The surface covered by the starting nanobody ran from a helix of the target, transcription factor E from Thermoprotei, across neighbouring strands, and was rich in tyrosine and arginine side chains. Every structure and binding outcome described here was computed, not measured.

Target sequence: MPENVVPNDPLEEFISKMATNPSLLIFRFLAKENSEATEDTLSEKLGMSKNLVRKLLYKLHDINVVVYRRVRDEETNYYIYYWKINWEGLAATLLERKKEVLKKLKEKAASEEGKVGIYYCKKCGREYTFDEALENDFRCKICNEPLEFTQKGKYEEFLQKYIKKLEEEIKIESERNYGS

Starting nanobody: DVQLVESGGGLVQPGGSLRLSCAASGRTSSDYAMGWFRQAPGKEREFVVAIDSYGFIDDAVSLEGRFTISRDNAKNTVYLQINSLRPEDTAVYYCASGEGDLPYGRFTPESADYWGQGTLVTVSS

Modelled complex:
Amino acid sequence: MPENVVPNDPLEEFISKMATNPSLLIFRFLAKENSEATEDTLSEKLGMSKNLVRKLLYKLHDINVVVYRRVRDEETNYYIYYWKINWEGLAATLLERKKEVLKKLKEKAASEEGKVGIYYCKKCGREYTFDEALENDFRCKICNEPLEFTQKGKYEEFLQKYIKKLEEEIKIESERNYGS
Amino acid sequence: DVQLVESGGGLVQPGGSLRLSCAASGRTSSDYAMGWFRQAPGKEREFVVAIDSYGFIDDAVSLEGRFTISRDNAKNTVYLQINSLRPEDTAVYYCASGEGDLPYGRFTPESADYWGQGTLVTVSS
Repeated sequence: MPENVVPNDPLEEFISKMATNPSLLIFRFLAKENSEATEDTLSEKLGMSKNLVRKLLYKLHDINVVVYRRVRDEETNYYIYYWKINWEGLAATLLERKKEVLKKLKEKAASEEGKVGIYYCKKCGREYTFDEALENDFRCKICNEPLEFTQKGKYEEFLQKYIKKLEEEIKIESERNYGS
Repeated sequence: DVQLVESGGGLVQPGGSLRLSCAASGRTSSDYAMGWFRQAPGKEREFVVAIDSYGFIDDAVSLEGRFTISRDNAKNTVYLQINSLRPEDTAVYYCASGEGDLPYGRFTPESADYWGQGTLVTVSS
């Protein structure tokens, strides 16, 4: 059973890395129901002991994936805890991570600006600058094969396309989180 | 083989405060919940407050937050701070510990594995 829990998307990958794979079962149940659940309900529906459910809920709570509220139970003199996914907190967290990735991509694109291209060996894949290729008569230092050239523009074009895509996602998600 | 020893009980005035201690001997406290129950004359033992191995605190609804638990893992000791004491708080206060099945769940008299001998708190009228 534990080996069958595989993350399906980037949010689930985040949860799996920061908590545990079994906590994905709790996340999926809460996401599917799109409502609150008690620990008793989670234990019953997921076939987990209450002890395990609470441990997993705490791990999810520590990484801001779930929140709870508590309600008085006058009959038992204990509180009842209702857990739900923290969609607002998660949306903000993922948006900030996207902004950080965008910043790093822009820095990478800037550092690549002005570079002509790269020489490479088709046989072994080693890469050489113009000066390095010139030093060895445009042949691979290991394979002695003629080096091939690829212009930097293809790599820079790929970076710019990905930057544009990420900028659009951030714009859309920022408007959604703003509320209207 | 955990032993629990309560201390700090005594006679106090209404509105006063008292701090109870429960020293645990034995294994590390990282794997169990600890808590306090009380029993007034002629009544059943009732839950007061507990703290689990992750530091989560759960308290009794009826006590309106006047009871606060804290844990000192270095001393293997839990404390119960009782504020705004009332005559109805007069009881024997018991420290309890639960290993295995319940360090993370609802702490009940049936789930506790170890009990202290109790310490009497009397609130004069």

Residues are numbered sequentially along each chain, not by an antibody scheme. At the outset, Tyr54 and Phe56 in the binder's CDR2 loop lay against the target's helical Tyr58, while framework residues Phe47, Val61 and Ser62 met the strand around target Asn77 and Tyr78. CDR3 reached target Asn51 and Tyr78. Each candidate was built from and compared with the current lead, initially this design.

## Candidate 1: Gly100Ser

Gly100Ser, in CDR3, was predicted to be harmful. The glycine backbone had hydrogen-bonded to target Asn51, whereas the serine variant could not be placed reliably on the target. Glycine allows backbone shapes that other residues resist, and the loop may have needed one.

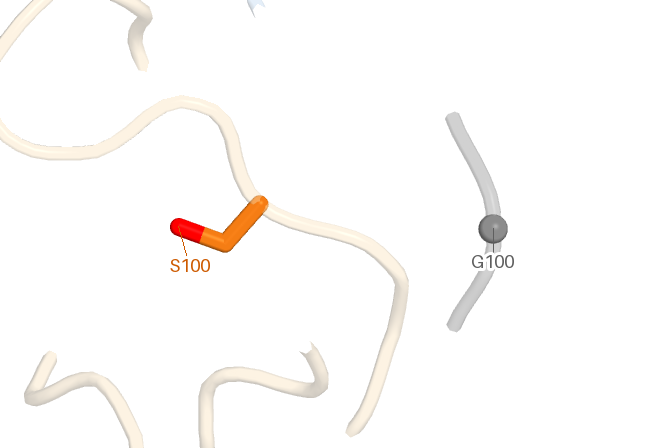
Gly100Ser laid onto the earlier pose, with the old residue gray and the new orange; target residues, blue in close-ups, are too distant to appear. Each close-up shows one of several predicted models, with close polar atoms joined by dashes; only those that persist from model to model count as bonds in the text.

## Candidate 2: Asp59Phe and Tyr104His

Pairing Asp59Phe in CDR2 with Tyr104His in CDR3 was predicted to be harmless but no help, so the lead stayed. Position 59 gave up its salt bridge to target Arg70, but binder Glu64 formed one instead, perhaps compensating. Position 104 merely traded a glancing contact with target Arg54 for one with Lys50.

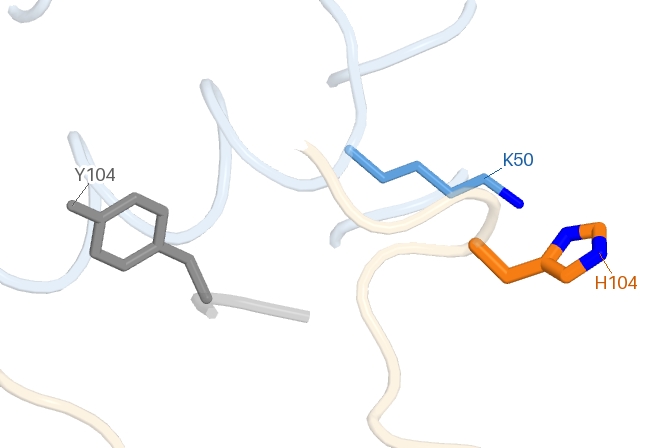
Tyr104His near target Lys50, with the old binder laid onto the new pose.

## Candidate 3: Gly100Ala

With Gly100Ala, the nanobody was less likely to bind, by the model. As with serine, no dependable pose emerged. That even a methyl group was unwelcome suggested that the backbone meeting target Asn51 needed glycine's flexibility or small size.

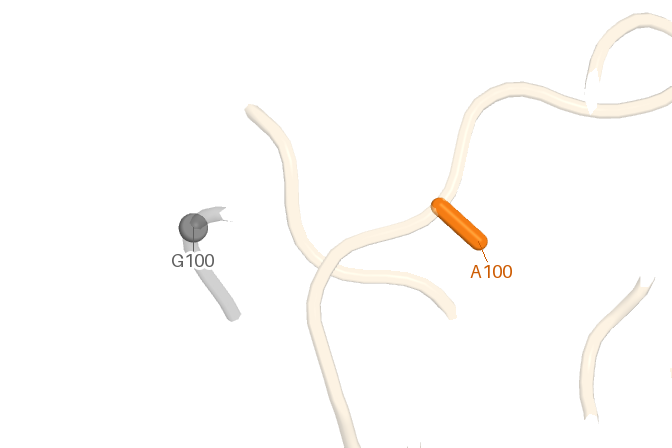
Gly100Ala laid onto the earlier pose, with no target residue close enough to draw.

## Candidate 4: Asp101Tyr, Pro103Leu and Tyr104Leu

The CDR3 substitutions Asp101Tyr, Pro103Leu and Tyr104Leu were together predicted to be harmful. Asp101 had only grazed target Asn51, Tyr104 had grazed Arg54, and Pro103 had lacked a consistent partner. The variant's placement was uncertain, so contacts could not explain the loss.

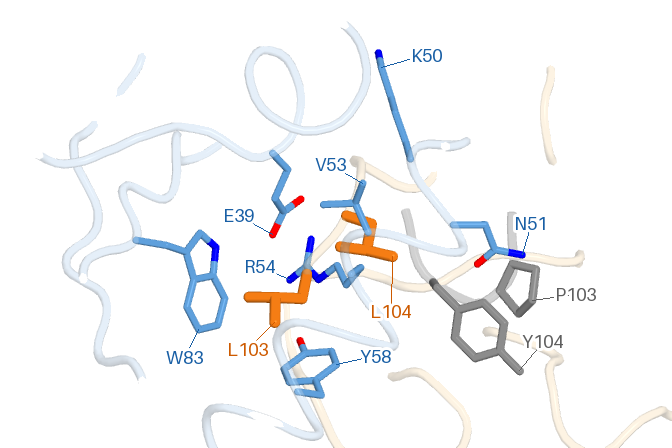
Tyr104Leu and Pro103Leu laid onto the earlier pose near target Glu39, Lys50, Asn51 and Arg54.

## Candidate 5: Asp59Asn and Tyr104Thr

Asp59Asn with Tyr104Thr made binding more likely, by the model, and this candidate became the current lead. Asn59 lost the salt bridge to target Arg70, which framework Glu64 took over while also packing against and hydrogen-bonding to target Tyr79. Thr104 lightly brushed target Glu39, Lys50 and Arg54. Candidate 2 had shown a similar rearrangement without benefit, so the contacts did not fully explain the gain, and neither substitution could be credited alone.

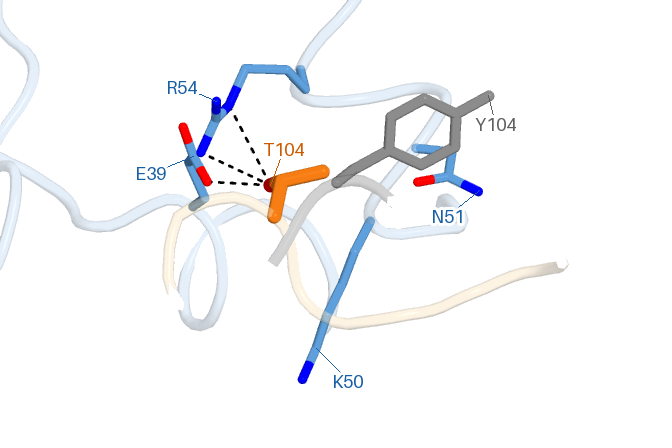
Tyr104Thr near target Glu39, Lys50, Asn51 and Arg54, with the old binder laid onto the new pose.

## Candidate 6: Asp58Val and Thr104Val

Introducing Asp58Val in CDR2 alongside Thr104Val was predicted to be very harmful. Asp58 had hydrogen-bonded to target Tyr81, which a valine side chain cannot do, and the variant found no convincing position. Removing polar groups from either site may have been responsible.

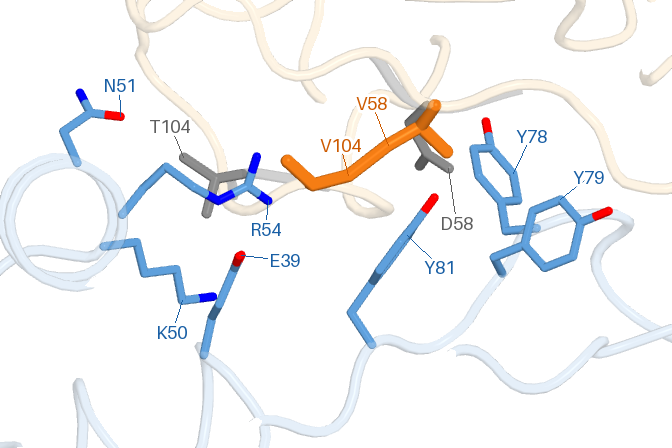
Thr104Val and Asp58Val laid onto the earlier pose near target Glu39, Arg54, Tyr79 and Tyr81.

## Candidate 7: Asp58Asn

Asp58Asn alone made the nanobody far more likely to bind, by the model, and was carried forward. Where aspartate had hydrogen-bonded to target Tyr81, asparagine nestled against Tyr78 and Tyr79 and bonded to the Tyr79 backbone. The neighbouring binder Ile57 gained backbone hydrogen bonds to target Arg70 and Tyr81, and binder Asp52 bonded to target Tyr58, although the Glu64 salt bridge was lost.

Asparagine is about the size of aspartate, but is neutral and can donate hydrogen bonds as well as accept them. That probably let CDR2 settle more closely against the target strand.

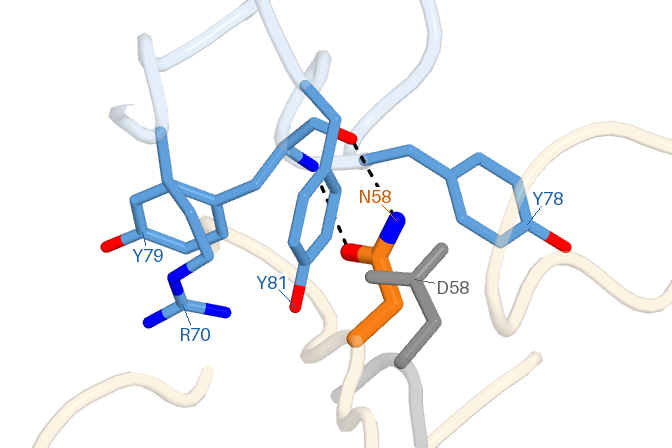
Asp58Asn among target Arg70, Tyr78, Tyr79 and Tyr81.

## Candidate 8: Thr108Ser

Thr108Ser, in CDR3, was predicted to be neutral and was not adopted. Both side chains only skimmed target Tyr78, so threonine's extra methyl group apparently contributed little.

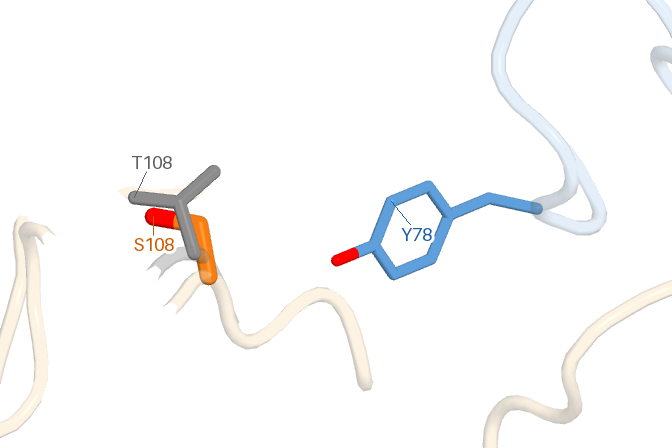
Thr108Ser beside target Tyr78.

## Candidate 9: Pro103Arg

Pro103Arg left the design far less likely to bind, by the model. In the current lead, proline rested against target Glu39 and Lys50. Arginine formed a salt bridge with Glu39 and hydrogen bonds with target Tyr58 and Tyr81, but approached the positive Arg54. Binder Asp101 and Arg106 also ended up near like charges, and Thr104 lost hydrogen bonds to target Glu39 and Tyr58. Repulsion and a displaced neighbour plausibly outweighed the new contacts.

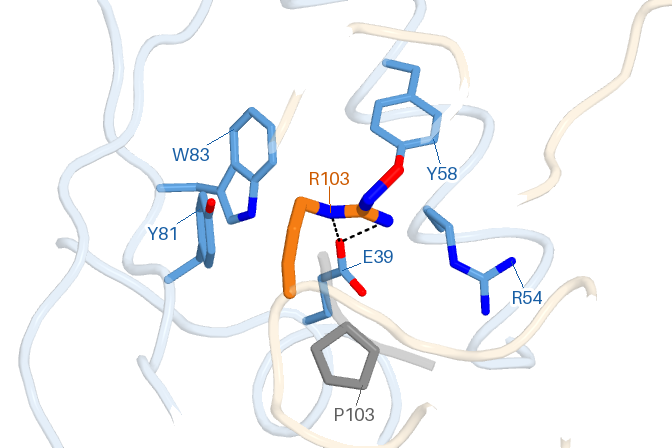
Pro103Arg near target Glu39, Arg54, Tyr58 and Tyr81, with the old binder laid onto the new pose.

## Candidate 10: Asp52Tyr and Glu99Asp

Asp52Tyr in CDR2, combined with Glu99Asp in CDR3, was predicted to do considerable harm. Position 52 exchanged its hydrogen bond to target Tyr58 for packing against Arg54, and position 99 lost a faint contact with target Asn51. Binder Phe56 also left target Tyr68 and Trp83, and Ile57 lost its bond to Arg70. The bulky tyrosine may have unsettled CDR2, though it was not tested alone.

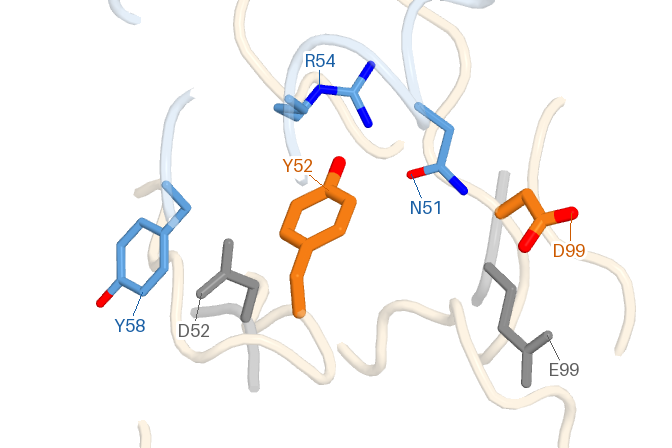
Asp52Tyr and Glu99Asp with target Asn51, Arg54 and Tyr58.

## Candidate 11: Asn58Glu

After Asn58Glu, binding was far less likely, by the model. Glutamate lay against target Tyr81, giving up asparagine's contacts with Tyr78 and Tyr79, including the backbone hydrogen bond. Binder Phe56 and Ile57 lost contacts too. Like aspartate, glutamate is charged and has no side-chain donor, which supported the inference that this site preferred a short, neutral amide.

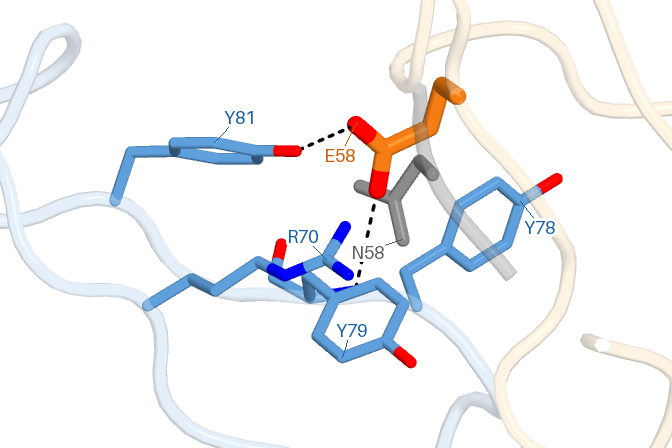
Asn58Glu among target Arg70, Tyr78, Tyr79 and Tyr81.

## Candidate 12: Phe56Met, Thr104Tyr and Thr108Ser

Together, Phe56Met, Thr104Tyr and Thr108Ser were predicted to be helpful, and all entered the current lead. Met56 kept phenylalanine's packing against target Tyr68, Tyr81 and Trp83 but released Tyr58 and His61. Binder Tyr54 gained hydrogen bonds to target His61, Asp62 and the Tyr58 backbone, perhaps because flexible methionine left it room.

Tyr104 gave up threonine's contacts with target Tyr58, but hydrogen-bonded to Glu39 and Trp83 and set its ring against Tyr81 and Trp83. The same tyrosine had hardly engaged the target in the starting design, so its role seemed to depend on its surroundings. Ser108 remained marginal, and each substitution's share of the gain was unresolved.

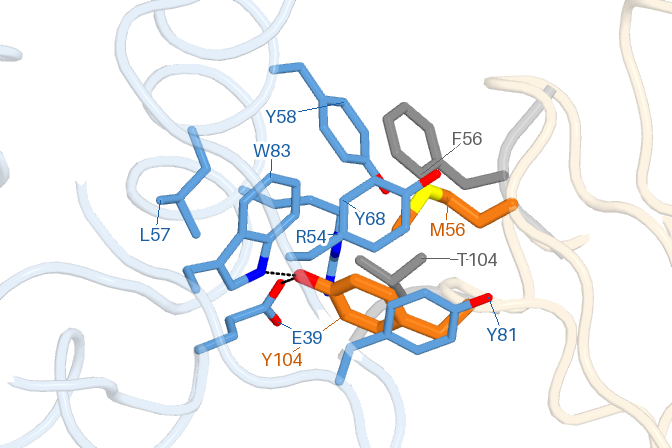
Thr104Tyr and Phe56Met with target Glu39, Tyr58, Tyr68, Tyr81 and Trp83.

## Candidate 13: Asn59Asp, Tyr104Gly and Ser111Lys

The combination of Asn59Asp, Tyr104Gly and Ser111Lys was predicted to be strongly harmful. Asp59 turned a hydrogen bond with target Arg70 into a salt bridge, while position 111 in CDR3 had no lasting contact either way. Gly104 offered only a backbone hydrogen bond to target Glu39, and binder Tyr54 lost its bonds to His61 and Asp62. The restored salt bridge apparently could not offset these losses.

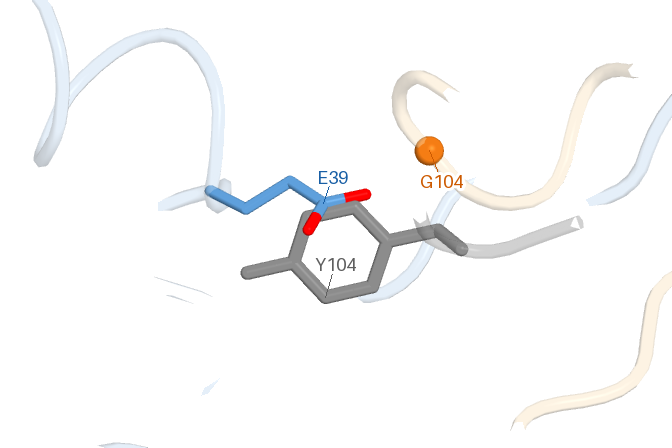
Tyr104Gly beside target Glu39, with the old binder laid onto the new pose.

## Candidate 14: Tyr54Arg and Met56Asn

A candidate carrying Tyr54Arg and Met56Asn was far less likely to bind, by the model. Tyr54 had held the target helix and Met56 the aromatic cluster of Tyr68, Tyr81 and Trp83. Without them, no trustworthy pose was found. Charged or small polar side chains probably suited this patch poorly, though the two effects could not be separated.

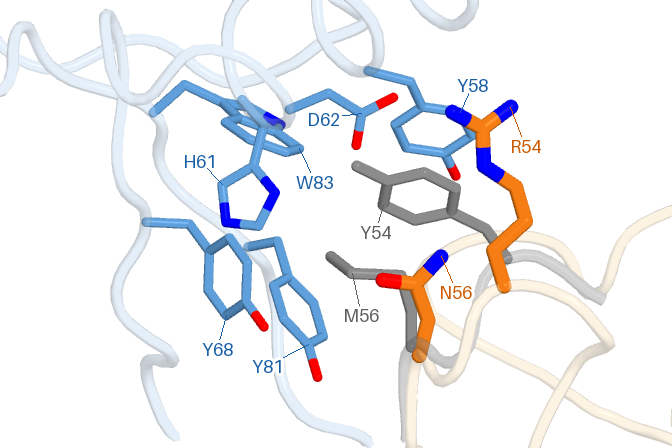
Tyr54Arg and Met56Asn laid onto the earlier pose near target Tyr58, His61, Asp62, Tyr68 and Trp83.

## Candidate 15: Tyr104Met

On its own, Tyr104Met was predicted to be harmful. Methionine still lay against target Glu39, Tyr81 and Trp83 and even reached Arg54 and Tyr58, but tyrosine's hydrogen bonds to Glu39 and Trp83 were gone. Broader packing seemed a poor replacement for a ring bearing a hydroxyl.

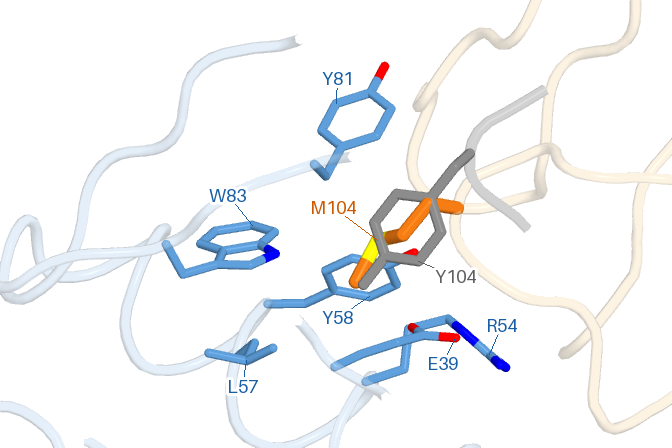
Tyr104Met among target Glu39, Arg54, Tyr58, Tyr81 and Trp83.

## Candidate 16: Asp52Ala, Asn59Ile and Phe107Tyr

Asp52Ala, Asn59Ile and Phe107Tyr jointly made binding far less likely, by the model. Ala52 lost a slight contact with target Tyr58, and Ile59 could not keep the hydrogen bond to Arg70. Tyr107 in CDR3 retained its backbone bond to target Tyr78 and added packing there. However, the pose shifted, and binder Tyr54 lost its hydrogen bonds to the helix, which may have been the main cost.

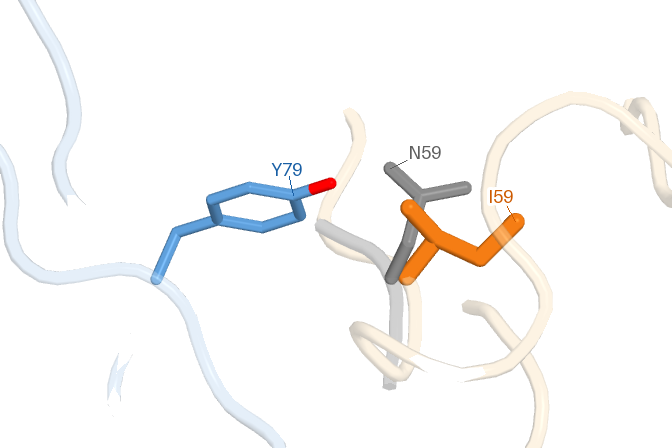
Asn59Ile beside target Tyr79, with the old binder laid onto the new pose.

## The resulting design

Candidate 12 was the best overall. It differed from the start by Phe56Met, Asp58Asn, Asp59Asn and Thr108Ser, position 104 having returned to tyrosine. By the model, it was far more likely to bind than the starting nanobody, although confidence in its interface was only moderate.

Final sequence: DVQLVESGGGLVQPGGSLRLSCAASGRTSSDYAMGWFRQAPGKEREFVVAIDSYGMINNAVSLEGRFTISRDNAKNTVYLQINSLRPEDTAVYYCASGEGDLPYGRFSPESADYWGQGTLVTVSS

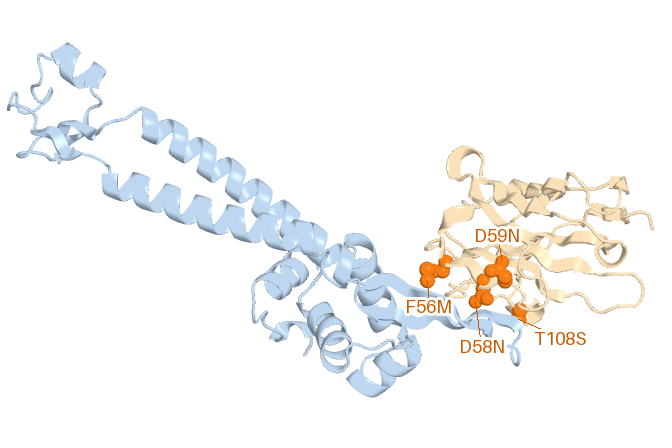
The final complex, with the target pale blue, the binder pale orange and side chains that differ from the start as orange spheres.

The predictions favored a binder that met this target's aromatic surface with both packing and hydrogen bonds. The clearest preference was for a short, neutral amide at binder position 58, bonded to the backbone of target Tyr79. Tyrosine at 104 suited target Glu39 and Trp83 in the final setting. With less direct support, the predictions also favored tyrosine at 54 against the helix, a hydrophobic side chain at 56 against the aromatic cluster, and asparagine at 59 beside target Arg70. Binder Phe47, Val61, Ser62, Arg106 and Phe107 completed the interface around target Asn77 and Tyr78.

The predictions argued against acidic residues at 58, arginine at 103 near target Arg54 and, at least in the starting design, even small side chains in place of Gly100. They also disfavored gaining a salt bridge or extra packing at the expense of the hydrogen bonds made by positions 54, 58 and 104.